# Side-chain replacements in a minibinder against a bacterial reverse transcriptase domain-containing protein

The surface covered by the binder was a largely hydrophobic patch of β-strands, bordered by loops and by a helix bearing acidic side chains. It belonged to a bacterial reverse transcriptase domain-containing protein, of which the sequence below may represent one domain.

Target: MENTNRVLKGVVQGGPLSPLLSNIMLDEFDMELERRGHRFVRYADDCLIFCKSKRACERVKESITLFIETVLHLKVNKDKTTIEYA

Starting 64-residue minibinder: MKRKYVPFYIRTKNGRKRIKLGIEGKSLRVQLEDEDDDDEDVVNFLDSVDPEALIRFVRKALSQ

The two are predicted to dock like this:
Amino acid sequence: MENTNRVLKGVVQGGPLSPLLSNIMLDEFDMELERRGHRFVRYADDCLIFCKSKRACERVKESITLFIETVLHLKVNKDKTTIEYA
Amino acid sequence: MKRKYVPFYIRTKNGRKRIKLGIEGKSLRVQLEDEDDDDEDVVNFLDSVDPEALIRFVRKALSQ
């Protein structure tokens, strides 16, 4: 085992999930994050997803954006979607 | 009367949970609701994530 003490270090902070999101669409979004095994925190239409690295954050941002746009048929505000490190 | 908390949703092993988070100095404060009584999942979640990133997210929410 190479890693005995891991803290998720990268984050994807999506700005806003559309104001048109219903409780049903928020459930679908949360269930997809749960299915993928992501650690996340949601506050209203903002979401913070924790990742292990910058590369993981980039993959998650792209994949989640695609899910939102193709499966949920919503638009992601790319100007408010950022990747931050501690 | 300076305790200010806002609600967040997190995901744990037992599903989605609503918790209240606040900032006191440089520390994250958690207010657990009695309806669950199971705070082990919340502690495990908080231990598994970057606390600095979470604190910044909470500060942003508190400023709104």

All effects described here were derived from computer-predicted structures evaluated at the interface, and none was measured.

In the starting model, the binder's first strand paired with the target backbone at Arg42, its second strand reached the acidic helix, and its two helices covered target residues including Val41, Tyr43, Leu48 and Phe50. Each step was made from, and compared with, the best design so far, termed the incumbent.

## 1. Arg11 to Tyr

Arg11, in the binder's first strand, rested against target Glu34 and Phe40. Its replacement with Tyr appeared to have no effect on predicted binding, and the starting design remained the incumbent. Tyr kept both contacts and hydrogen-bonded to target Asp30, suggesting that one large side chain served about as well as the other.

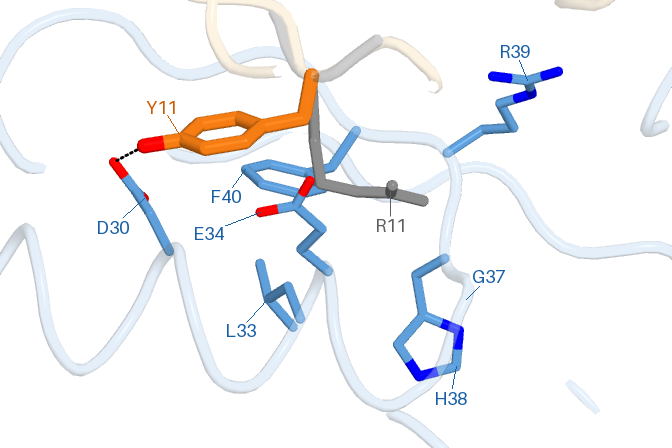
Binder Arg11 (gray) to Tyr (orange), with target residues in blue, including Asp30, Glu34 and Phe40. In every panel, a dashed line is a polar contact in that particular model; some don't hold up in repeat predictions, and the text doesn't count them.

## 2. Tyr9 to Phe and Leu54 to Phe

Binder Tyr9 shared a backbone hydrogen bond with target Arg42, while Leu54, in the second helix, touched target Val41 and Phe50. The variant with Phe at both positions was predicted to lose affinity and was discarded. No reliable binding pose emerged, and the loss of a hydroxyl could not be separated from the added bulk at position 54.

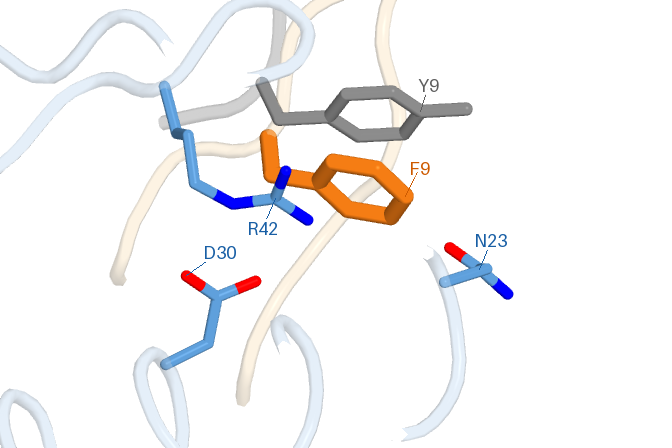
Binder Tyr9 to Phe, with target Asn23, Asp30 and Arg42.

## 3. Arg16 to Asp

Arg16, in the binder's second strand, formed salt bridges with target Asp27 and Asp30, although it also lay near the positive target Arg42. Asp here likely made a poorer binder than the incumbent, according to the prediction, and Arg was kept. The variant could not be placed with confidence, plausibly because charge reversal turned attraction to the acidic helix into repulsion.

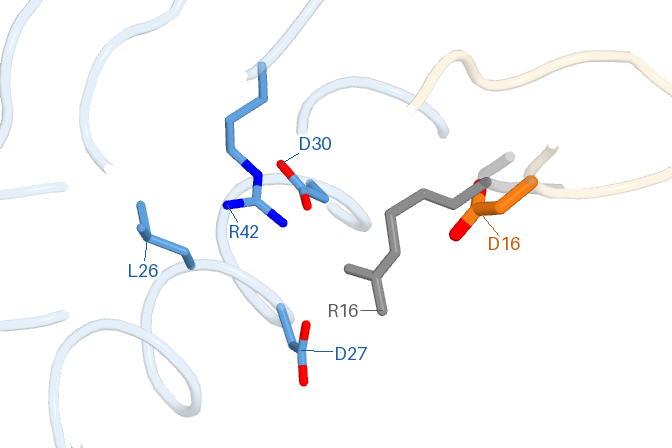
Binder Arg16 to Asp, with target Asp27, Asp30 and Arg42.

## 4. Val49 to Tyr

Val49, in the loop between the binder's helices, contacted target Phe50. If Tyr took its place, binding was expected to be poorer, so the incumbent stood. The pose became uncertain, and a rigid aromatic ring may have been hard to accommodate in this loop.

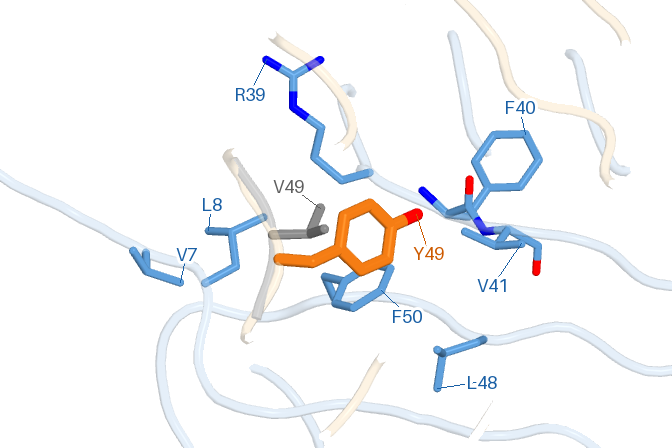
Binder Val49 to Tyr, superimposed on the earlier pose, with target Arg39, Val41, Leu48 and Phe50.

## 5. Arg11 to Ser

Binder Arg11, still lying against target Glu34 and Phe40, was replaced with Ser. With the incumbent as the baseline, this greatly raised predicted affinity, and the variant became the new incumbent.

The Ser hydroxyl hydrogen-bonded to the backbone of target His38 and Phe40, while its main chain bonded to target Arg39 and the Phe40 backbone. Elsewhere, binder Arg16 gained packing against target Asp30 and a backbone hydrogen bond to Glu34, and binder Asp50 reached target Ala86. The short polar side chain probably let the strand settle closer and satisfy backbone groups that Arg and Tyr had not engaged.

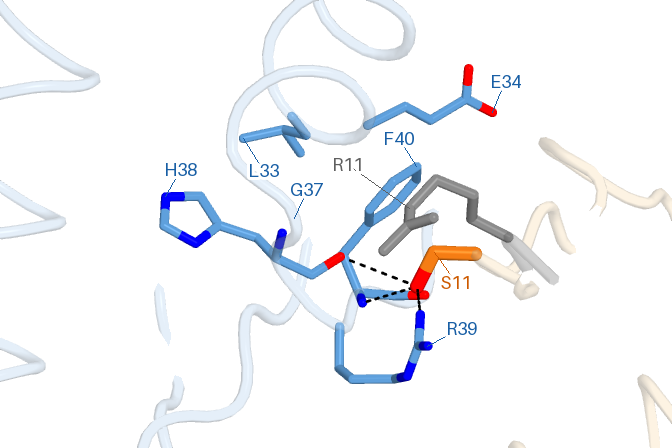
Binder Arg11 to Ser, with target Glu34, His38, Arg39 and Phe40.

## 6. Lys60 to Met

Lys60, in the binder's second helix, formed a salt bridge with target Asp46. After replacement with Met, the modelled complex stayed about as strong as before, and Lys was retained. Met merely rested against that aspartate, so the salt bridge was apparently dispensable, as exposed ion pairs often are.

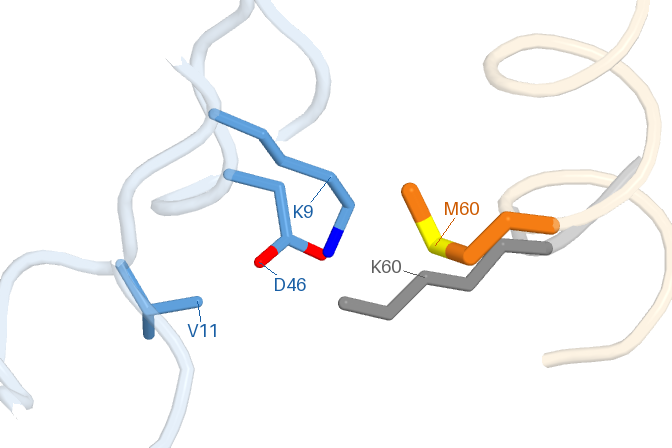
Binder Lys60 to Met, with target Lys9, Val11 and Asp46.

## 7. Val6 to Leu

Val6, in the binder's first strand, leaned on target Tyr43. Leu appeared to leave predicted binding unchanged and was not adopted at this step. It met the same ring, and binder Ser11 gained packing against target Arg39. Either aliphatic side chain seemed adequate for covering the tyrosine.

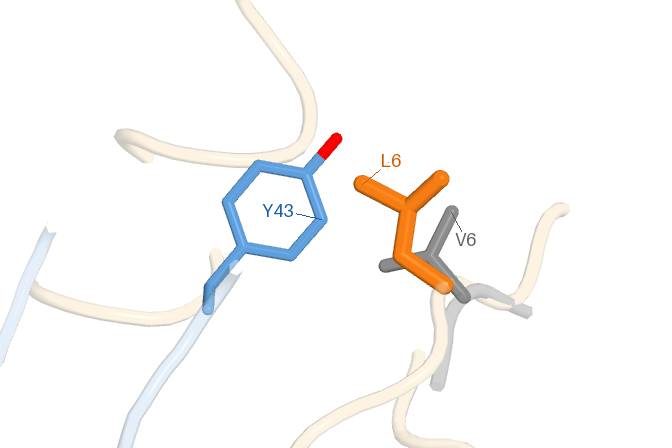
Binder Val6 to Leu, with target Tyr43.

## 8. Phe45 to Ile and Phe57 to Tyr

Phe45, in the binder's first helix, touched target Arg39 and Phe40. Phe57, in the second, sat among target Val41, Arg42, Tyr43, Asp46, Cys47 and Leu48. The variant carrying Ile45 and Tyr57 was predicted to lose much affinity and was rejected. It had no dependable pose. Burying a hydroxyl at position 57 or removing the ring at 45 could have been responsible, but neither was tested alone.

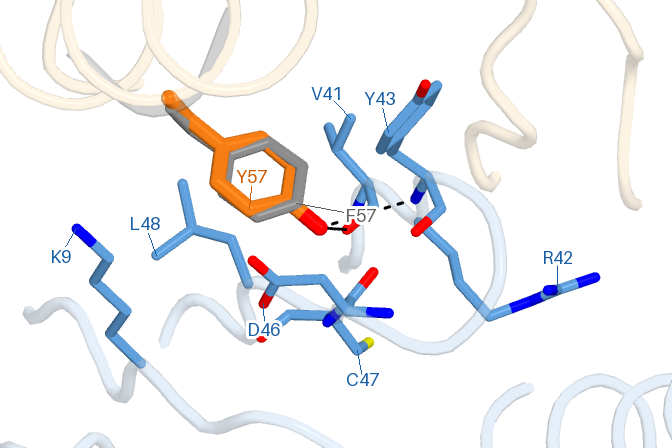
Binder Phe57 to Tyr, with target Val41, Tyr43, Asp46, Cys47 and Leu48.

## 9. Ala53 to Glu

Ala53, in the binder's second helix, only grazed target Val7, Leu48, Phe50 and Ala86. Glu here gave what was computed to be a far poorer binder, and Ala stayed. Glu contacted target Val7 and formed a salt bridge with Lys9, but also approached target Glu84. Repulsion and the cost of desolvating a carboxylate in hydrophobic surroundings probably outweighed the new ion pair.

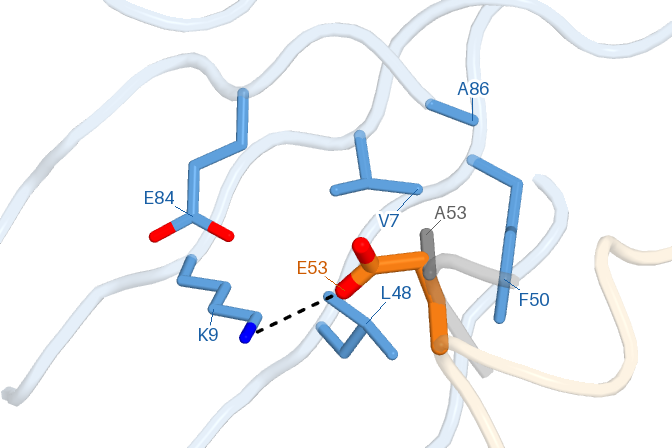
Binder Ala53 to Glu, with target Val7, Lys9, Leu48 and Glu84.

## 10. Pro7 to Val

Pro7, in the binder's first strand, made marginal contact with target Tyr43. With Val substituted, predicted binding was comparable, and the incumbent was kept. Val only brushed target Arg42 and Tyr43, while binder Asp50 lost its contact with target Ala86. Position 7 seemed to contribute little directly.

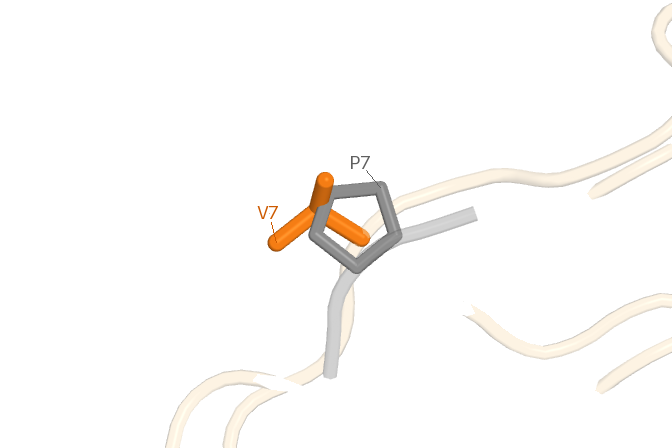
Binder Pro7 to Val, with no target residue near enough to be drawn.

## 11. Val49 to Lys

Binder Val49, the loop residue against target Phe50, was replaced with Lys. Relative to the incumbent, computed affinity stayed at baseline, and Val was retained. Lys found no persistent partner, but binder Phe45 picked up contact with target Phe50. A flexible Lys could perhaps turn toward solvent more readily than Tyr had.

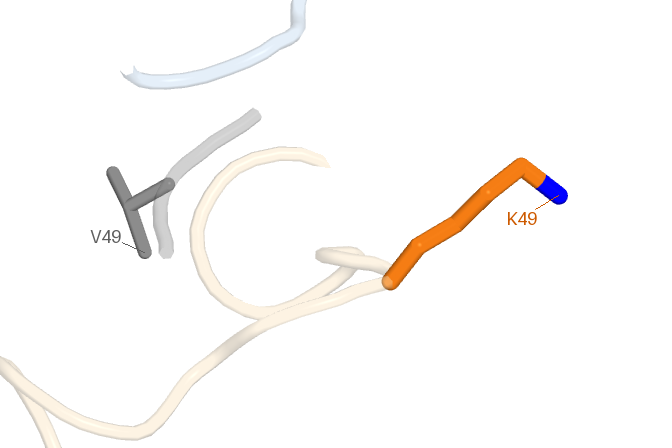
Binder Val49 to Lys, with the earlier binder superimposed on the new pose and no target residue in drawing range.

## 12. Leu54 to Thr

Leu54, in the binder's second helix, touched target Val41. Owing to its replacement with Thr, the modelled complex strengthened, and this variant became the incumbent.

Thr itself only skimmed target Leu48 and Phe50. However, binder Phe45 now reached target Val41, and binder Ser48 and Asp50 formed backbone hydrogen bonds with target Leu8. The benefit was probably indirect, with the smaller residue giving its neighbors room to seat.

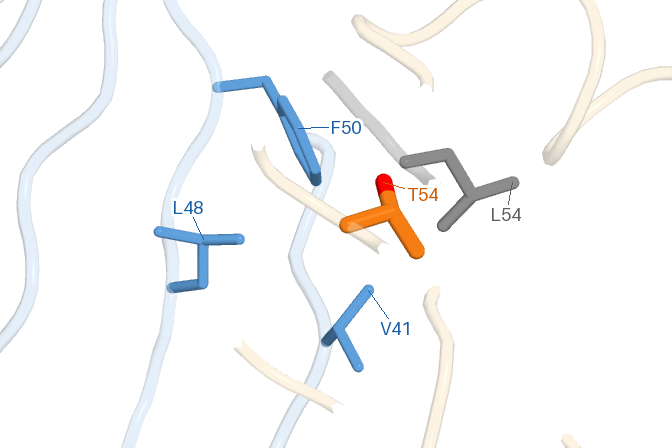
Binder Leu54 to Thr, with target Val41, Leu48 and Phe50.

## 13. Asp50 to Pro and Ala61 to Arg

Binder loop residue Asp50 shared a backbone hydrogen bond with target Leu8, and Ala61, in the second helix, lay against target Tyr43. Introducing Pro50 and Arg61 together appeared to impair predicted binding severely, and the pair was discarded.

Neither new residue held a steady contact, and the pose shifted. Binder Ser11, Ser48 and Arg56 lost their bonds to target Arg39, Leu8 and Glu84, respectively. The long Arg may not have fitted where Ala had, although this step did not isolate it.

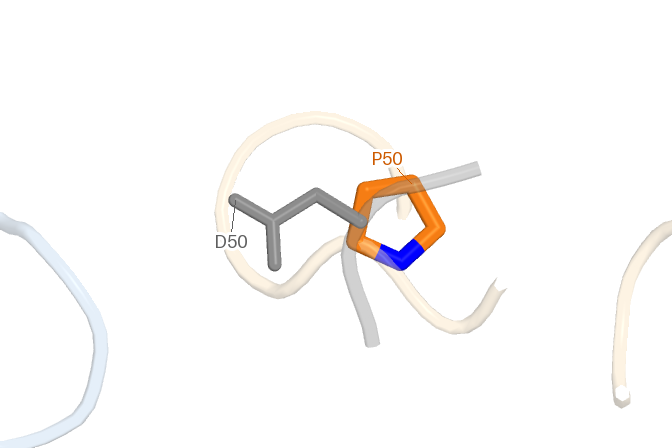
Binder Asp50 to Pro, with the earlier binder superimposed on the new pose and no target residue in drawing range.

## 14. Arg56 to Lys

Arg56, in the binder's second helix, formed a salt bridge with target Glu84. The Lys variant was predicted to keep the affinity of the incumbent and did not displace it. Lys preserved the bridge, suggesting that either cation sufficed.

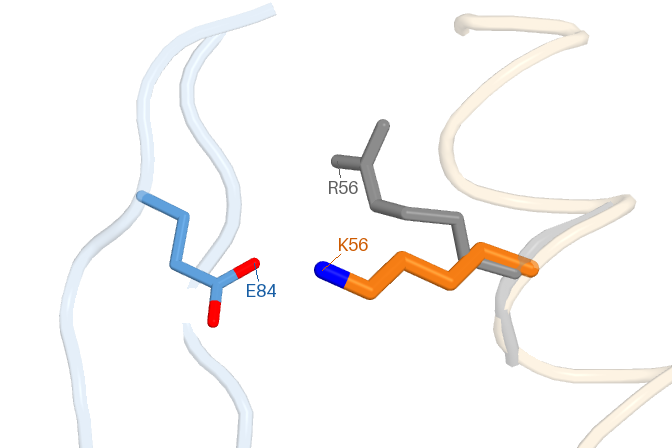
Binder Arg56 to Lys, with target Glu84.

## 15. Val6 to Leu and Asp50 to Pro

Binder Val6 contacted target Tyr43, and the backbone of binder Asp50 bonded to that of target Leu8. Leu6 and Pro50 together gave a design predicted to bind better, which became the incumbent.

Leu stayed on target Tyr43, while Pro nestled against target Asn5, Phe50 and Ala86. Binder Ala53 also engaged that alanine, and binder Arg56 traded its salt bridge for a hydrogen bond to the target Tyr85 backbone. The bonds to target Leu8 disappeared, as did a contact between binder Phe57 and target Gln13. Because Leu6 alone had been neutral in an earlier background, nonpolar packing by Pro was the likelier source of the gain, which also cast suspicion on Arg61 in step 13.

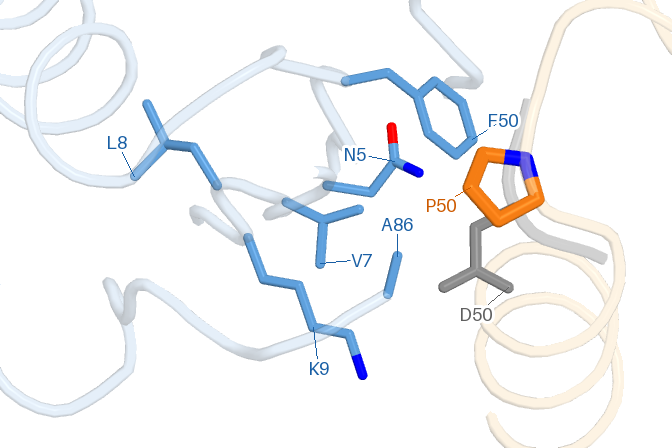
Binder Asp50 to Pro, with target Asn5, Leu8, Phe50 and Ala86.

## 16. Leu6 to Tyr

Binder Leu6 rested on target Tyr43. If it was replaced with Tyr, binding was expected to be poorer, so Leu remained. Tyr touched the same ring, and the contacts did not explain the decline.

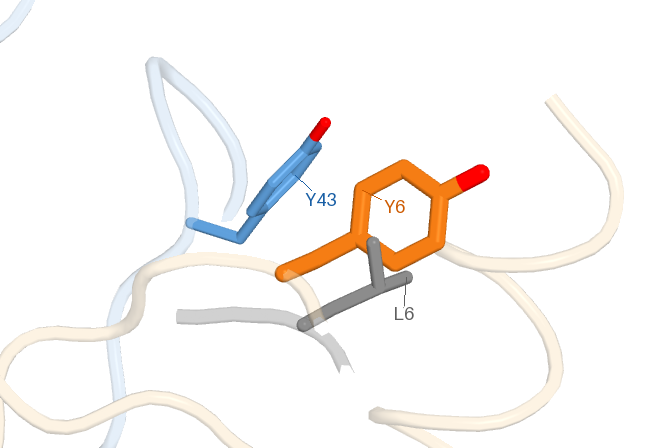
Binder Leu6 to Tyr, with target Tyr43.

## 17. Ile10 to Trp

Ile10, in the binder's first strand, lay against target Val41. Compared with the incumbent, Trp sharply lowered predicted affinity and was rejected. Trp still reached that valine, but binder Phe45 no longer did, suggesting that the bulky indole disturbed their shared packing.

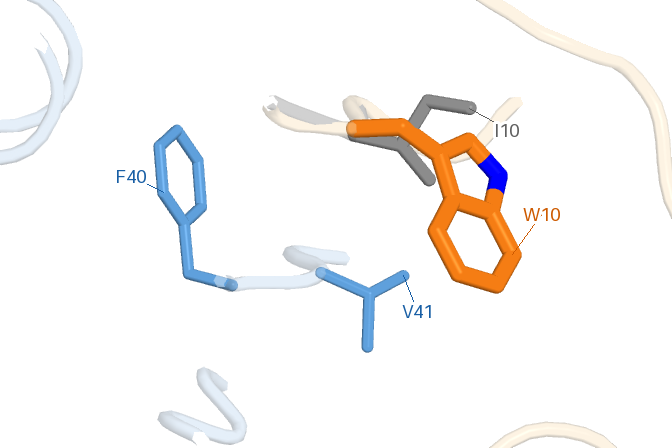
Binder Ile10 to Trp, with target Phe40 and Val41.

## 18. Ser11 to Arg

Binder Ser11 was hydrogen-bonded to target His38, Arg39 and Phe40. On restoration of the original Arg, the modelled complex weakened, and Ser was kept. Arg lay against target Glu34 and Phe40 and preserved the backbone pairing with the latter. The other Ser bonds vanished, along with that between binder Arg16 and target Glu34, supporting a role for the small hydroxyl side chain beyond strand pairing.

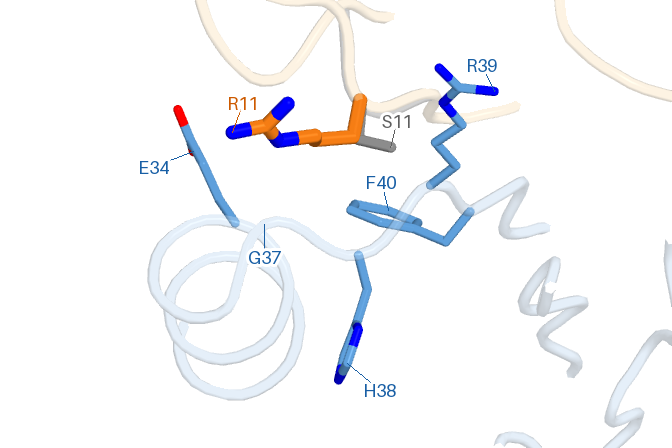
Binder Ser11 to Arg, with target Glu34, His38, Arg39 and Phe40.

## 19. Gln64 to Asn

Gln64, at the binder's C-terminus, scarcely reached target Asp46. Shortening it to Asn appeared not to affect predicted binding, and the incumbent stood. Asn made no lasting contact, consistent with a peripheral position.

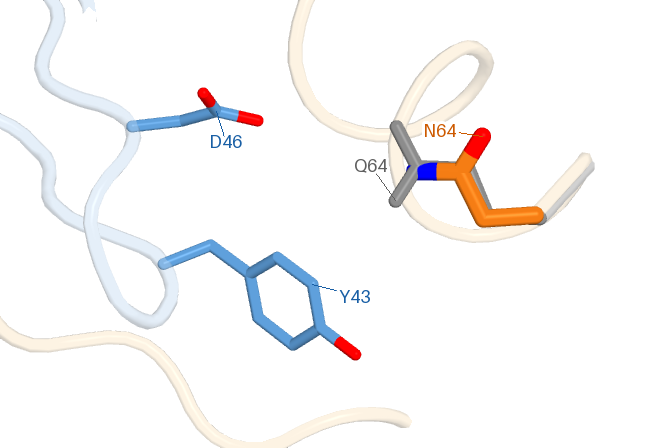
Binder Gln64 to Asn, with target Tyr43 and Asp46.

## Final design and preferences of the target

The best design, from step 15, carried Val6 to Leu, Arg11 to Ser, Asp50 to Pro and Leu54 to Thr. It was predicted to bind far better than the starting design, with a confidently modelled interface.

Final sequence: MKRKYLPFYISTKNGRKRIKLGIEGKSLRVQLEDEDDDDEDVVNFLDSVPPEATIRFVRKALSQ

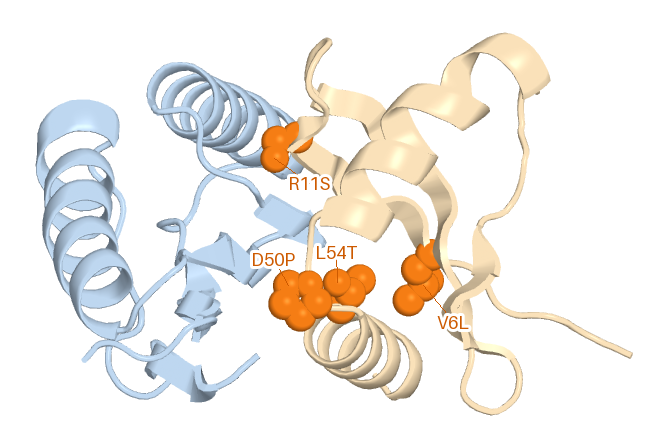
The final complex, with the target in pale blue, the binder in pale orange and side chains differing from the start as orange spheres.

The predictions favored a binder strand paired with the target backbone at Phe40 and Arg42, with a small hydrogen-bonding Ser at binder position 11. Binder Phe8, Ile10, Phe45 and Phe57 formed a hydrophobic cover around target Val41, while Val or Leu at position 6 and Ala61 met target Tyr43. A positive side chain at binder position 16 complemented target Asp27 and Asp30. Near target Phe50 and Ala86, the models preferred compact binder residues: Ala53, Thr54 and probably Pro50. Binder positions 7, 56, 60 and 64 tolerated the replacements tried.

The predictions disfavored acidic residues at binder positions 16 and 53 and large aromatics at 6, 10 and 49. Arg61 and the pairs Phe9 with Phe54 and Ile45 with Tyr57 also warranted caution, although none of these residues was tested singly. Overall, the modelled surface rewarded close fit and backbone hydrogen bonding more than added bulk.